User: What surface does this minibinder cover on its target, peptide-methionine (R)-S-oxide reductase from Pseudomonadota?

Target sequence: MKIMRRTKRHVFGAMTGFFASGAARSAPALAYEIDHGAAGWRRRLSAEQFRVLRRGGTEAPFASPLLKERREGIYRCAGCALELFSSATKFDSGTGWPSFWKPLDGSVATHADAAGHMRNEVHCRRCGGHLGHVFDDGPKPTGLRYCMNGAALDFRQEDA

Starting binder: EEEEEELSPEEREKFLKMFKKMLESMEKNPEKKTLNTYKEWFPFLMKAAEIPSFRKIFKKFLPEVKKEDASKDKKKLRKLLLKILKAIIKLLE

Expert: It covers a patch of loops and strands. The target's loops supply Ala60, Pro61, Phe62, Gly94, Thr95, Trp97 and Asp137, and its strands supply Phe135, Arg145 and Cys147. The binder's first helix presents Met18, Lys21, Met22 and Ser25, and its second presents Asn36, Glu40, Trp41, Phe42 and Phe44. All structures and changes in binding here are a computer model's predictions, not measurements.

User: What happens with aspartate in place of the binder's Asn29?

Expert: That edit is predicted to be tolerated, with no real gain. Asn29 sits in a loop and only grazes the target's Ser93 and Gly94, while aspartate makes no lasting contact, so there seems little to lose. The starting design remains the current lead.

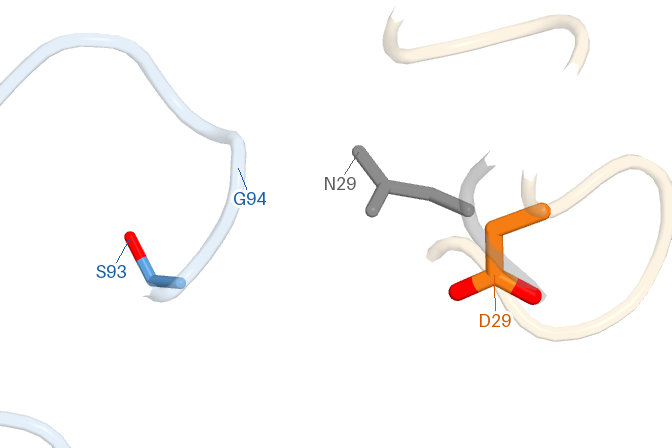
Aspartate in place of Asn29 near the target's Ser93 and Gly94, with the old side chain gray, the new one orange and target residues blue. Each close-up shows one of several predicted models, with close polar atoms joined by dashes; the text follows the consensus of the predictions, so the two can differ.

User: And isoleucine in place of the binder's Phe42?

Expert: The step is computed to be neutral and is not kept. Phe42, in the second helix, rests against the target's His117. Isoleucine loses that contact and the binder settles differently, which suggests the pairing of the two rings is dispensable.

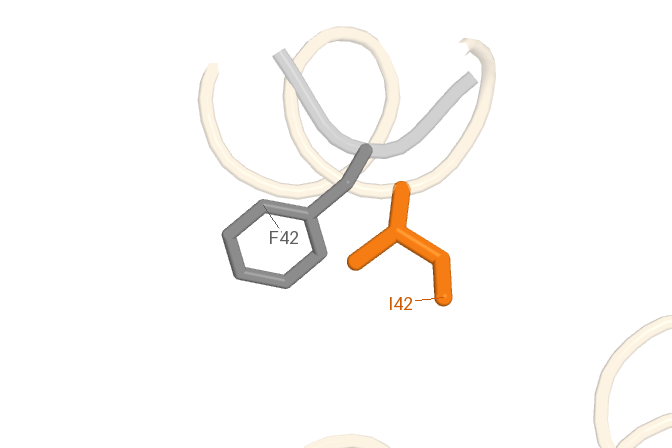
Isoleucine in place of Phe42, with the old binder overlaid on the new pose and no target residue near enough to draw.

User: What about glutamine in place of the binder's Glu40?

Expert: This is predicted to be advantageous, and it becomes the current lead. Glu40, in the second helix, lies against the target's Trp97, Phe135 and Cys147 and forms a salt bridge with Arg145. Glutamine keeps both aromatic contacts and hydrogen-bonds to Arg145. The Cys147 contact goes, and the binder's Asn36 no longer nestles against the target's Asp137. Stripping water from a charged group is costly, so a neutral amide may suit this aromatic setting better while still engaging the arginine.

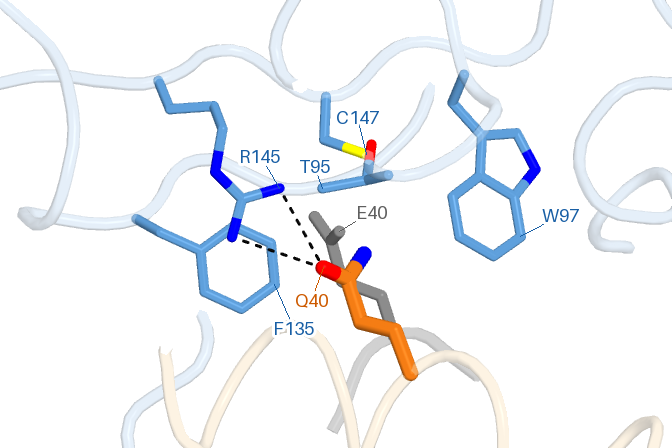
Glutamine in place of Glu40, with the target's Thr95, Trp97, Phe135, Arg145 and Cys147.

User: How does the binder fare with leucine in place of Met22 and histidine in place of Ser25?

Expert: Together they are predicted to be tolerated, leaving the current lead unchanged. In the first helix, leucine loses Met22's contact with the target's Phe62. Histidine gives up Ser25's hydrogen bond to the backbone of the target's Gly94 and just brushes Ser93, Gly94 and Thr95.

The binder also repositions. Its Lys32 forms a salt bridge with the target's Asp136, its Lys33 meets Asp137, and its Gln40 switches its hydrogen bond from Arg145 to Arg119. These gains may offset the losses, but the effects of the two edits cannot be separated.

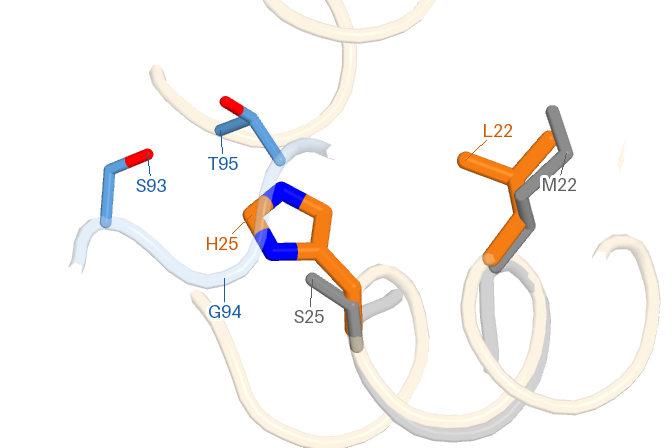
Histidine in place of Ser25 and leucine in place of Met22, with the target's Ser93, Gly94 and Thr95 and the old binder overlaid on the new pose.

User: What does leucine in place of the binder's Ser25 do?

Expert: It is computed to be strongly unfavorable and is dropped. Leucine touches the target's Gly94 but has no hydroxyl to bond with its backbone. The binder's Asn36 and Gln40 regain their snug contacts with Asp137 and Cys147, respectively, yet these apparently cannot make up for covering a polar backbone group with hydrocarbon.

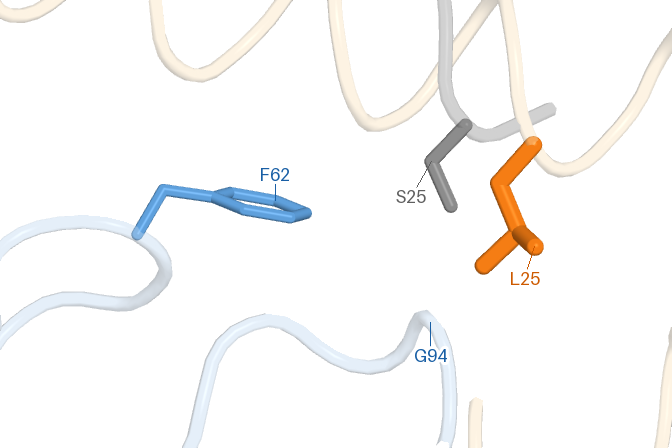
Leucine in place of Ser25, with the target's Phe62 and Gly94.

User: And tyrosine in place of the binder's Met18?

Expert: That step is predicted to be severely damaging, so Met18 stays. From the first helix, methionine leans on the target's Pro61, whereas tyrosine meets Ala60, Phe62 and Ala63. The binder moves, bringing its Met22 onto Pro61 and its Pro43 onto the target's Phe18. Despite the added contacts, the large, rigid ring may be forcing a poorer overall fit.

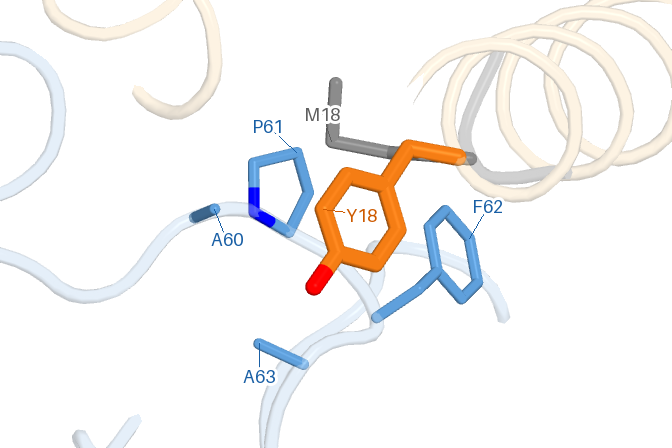
Tyrosine in place of Met18, with the target's Ala60, Pro61, Phe62 and Ala63 and the old binder overlaid on the new pose.

User: What about valine in place of the binder's Ser25?

Expert: Valine is computed to be highly unfavorable and is set aside. The hydrogen bond to the target's Gly94 disappears, leaving only glancing contact with Phe62 and Gly94. Since valine is smaller than leucine and also fares badly, losing that bond without compensation is a likelier cause than bulk alone.

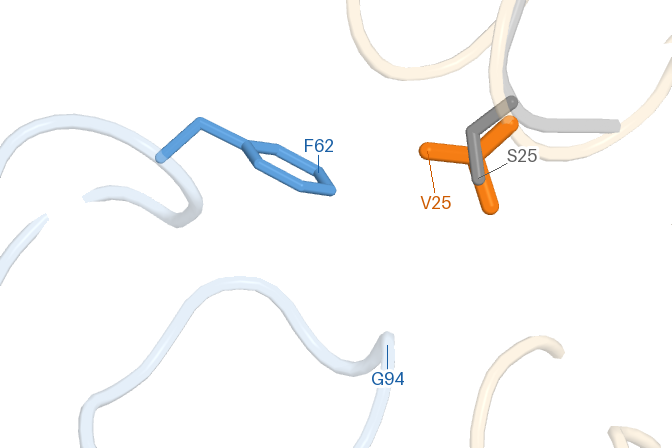
Valine in place of Ser25, with the target's Phe62 and Gly94 and the old binder overlaid on the new pose.

User: How about methionine in place of the binder's Lys21?

Expert: The edit is computed to be favorable and joins Gln40 in the current lead. Both side chains reach from the first helix to the target's Phe62, but lysine also brings a positive charge near the target's Lys68. Methionine keeps the contact with the ring and probably helps by removing that repulsion.

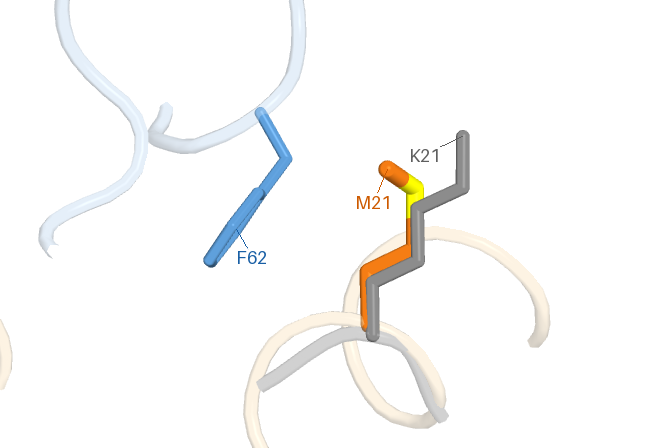
Methionine in place of Lys21, with the target's Phe62 and the old binder overlaid on the new pose.

User: And methionine in place of the binder's Glu5?

Expert: This one is predicted to be tolerated, without benefit, and is not carried forward. Glu5, in a loop near the start of the chain, touches the target's Val11, while methionine finds no consistent partner. That contact lies outside the main patch and appears to matter little.

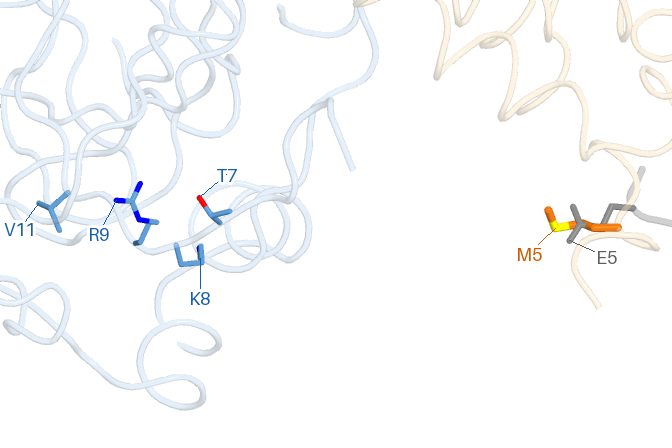
Methionine in place of Glu5, with the target's Thr7, Lys8, Arg9 and Val11.

User: What comes of alanine in place of Met21 together with aspartate in place of Pro43 in the binder?

Expert: The pair is predicted to be advantageous, and both edits enter the current lead. Alanine still touches the target's Phe62 as the binder adjusts its position. Pro43, in the second helix, has no regular partner on the target, while aspartate lightly meets Arg119. Alanine suits a helix and remains uncharged, and aspartate may add a weak attraction to the arginine, but neither edit can be credited alone.

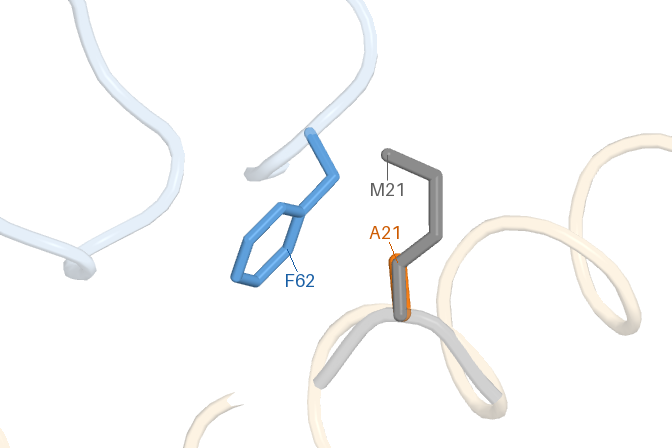
Alanine in place of Met21, with the target's Phe62.

User: What happens with isoleucine in place of the binder's Gln40?

Expert: A heavily damaging effect is predicted, so glutamine is retained. Isoleucine still lies against the target's Trp97 and Phe135, but the hydrogen bond to Arg145 is gone and the binder sits differently. Taken with the glutamate result, this suggests the site wants a side chain that is uncharged yet has a polar tip.

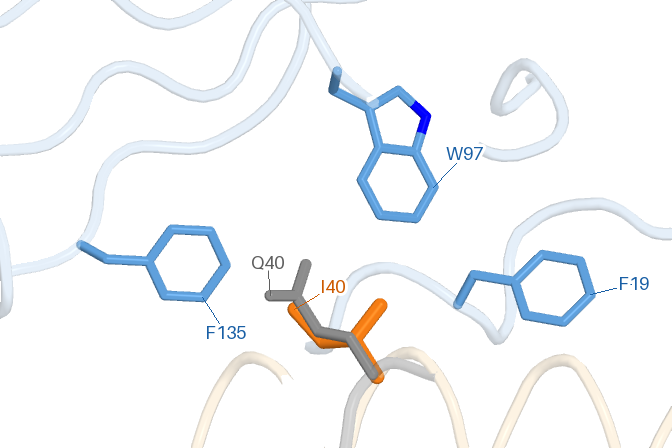
Isoleucine in place of Gln40, with the target's Phe19, Trp97 and Phe135 and the old binder overlaid on the new pose.

User: And methionine in place of Ser25 along with arginine in place of Lys32 in the binder?

Expert: The combination is computed to be unfavorable and is not adopted. In the current lead, Ser25 both touches the target's Phe62 and bonds to the Gly94 backbone. Methionine keeps only the Phe62 contact, and the binder's placement changes. At loop position 32, neither lysine nor arginine holds on to the target. The lost bond is the natural suspect, though this step cannot isolate it.

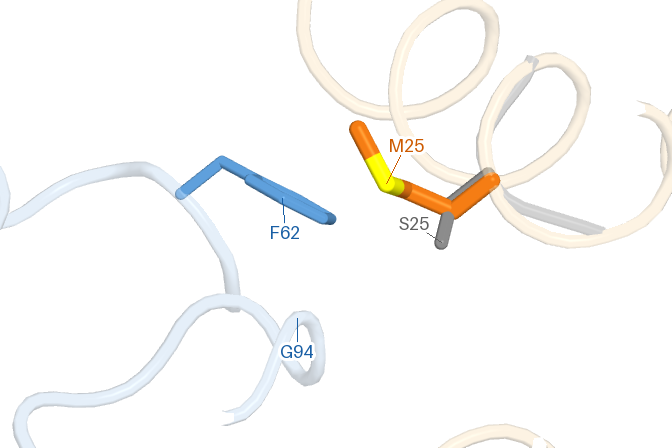
Methionine in place of Ser25, with the target's Phe62 and Gly94 and the old binder overlaid on the new pose.

User: What does methionine in place of Ser25 do by itself?

Expert: Alone it is also predicted to be damaging, so serine stays. Again the Phe62 contact survives, the Gly94 bond is lost and the binder moves. This edit is therefore enough to account for the pair's setback.

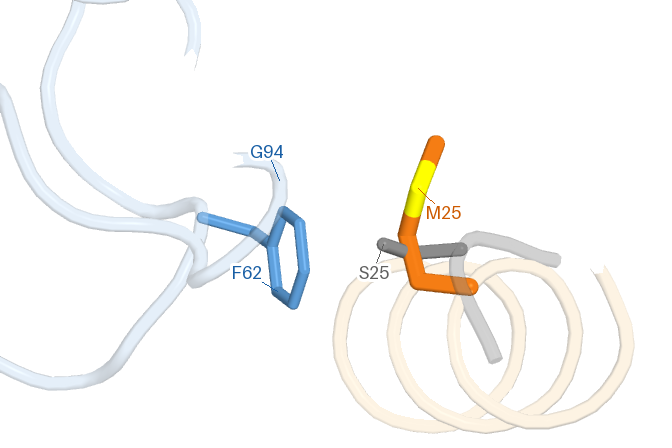
Methionine in place of Ser25, with the target's Phe62 and Gly94.

User: And arginine in place of Lys32 by itself?

Expert: It is computed to be neutral, and the current lead stands. Lysine has no stable contact, and arginine only skims the target's Asp92. Keeping the same charge at a loosely engaged position appears to change little.

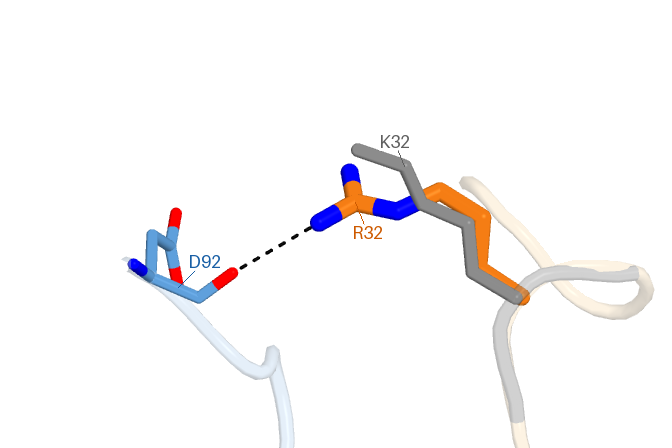
Arginine in place of Lys32, with the target's Asp92.

User: What about serine in place of the binder's Met18?

Expert: Serine is predicted to be tolerated but does not displace the current lead. It trades methionine's nonpolar contact with the target's Pro61 for a hydrogen bond to that residue's backbone. The binder's Met22 now reaches Pro61, and its Phe44 reaches the target's Thr58. These contacts plausibly compensate, so the position seems to accept a small polar residue far more readily than tyrosine's ring.

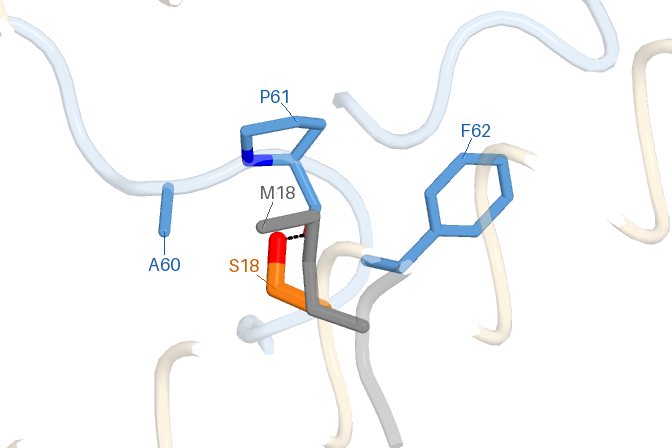
Serine in place of Met18, with the target's Ala60, Pro61 and Phe62.

User: Which design comes out best overall?

Expert: It is the one with alanine in place of Lys21, glutamine in place of Glu40 and aspartate in place of Pro43. It is computed to be far more favorable than the start, and its interface is predicted with confidence.

Final binder: EEEEEELSPEEREKFLKMFKAMLESMEKNPEKKTLNTYKQWFDFLMKAAEIPSFRKIFKKFLPEVKKEDASKDKKKLRKLLLKILKAIIKLLE

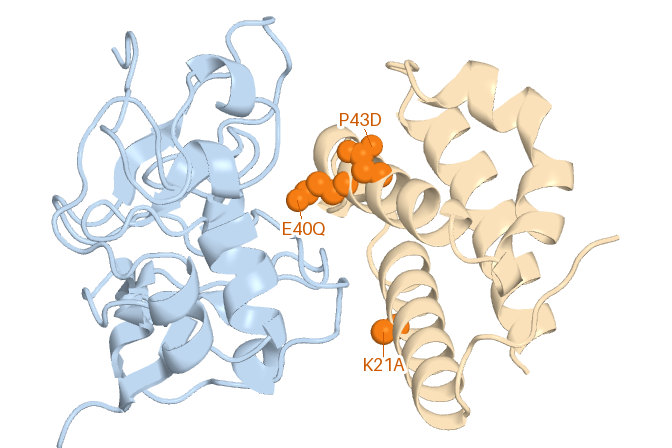
The whole final complex, with the target pale blue, the binder pale orange and side chains that differ from the start as orange spheres.

User: So what does this target want from a binder?

Expert: The predictions favor nonpolar cover over the target's Ala60, Pro61 and Phe62, supplied by the binder's Met18, Ala21, Met22, Trp41 and Phe44. Trp41 also meets Trp97 and bonds to the Thr95 backbone. Nearby, the binder's Thr37 touches Thr95, its Asn36 touches Phe135, and its Thr34 and Asn36 bond to Asp137. Positions 34, 36, 37, 41 and 44 are never edited, so their preferences remain untested.

The clearest predicted preferences are serine at binder position 25, bonding to the target's Gly94 backbone, and glutamine at 40, lying against Trp97 and Phe135 while bonding to Arg145. An uncharged residue is favored at 21, with alanine there supported only alongside aspartate at 43. Positions 5, 29, 32 and 42 accept the replacements tried.

The predictions argue against nonpolar side chains at 25 or 40, a bulky ring at 18, and a positive charge at 21 near the target's Lys68.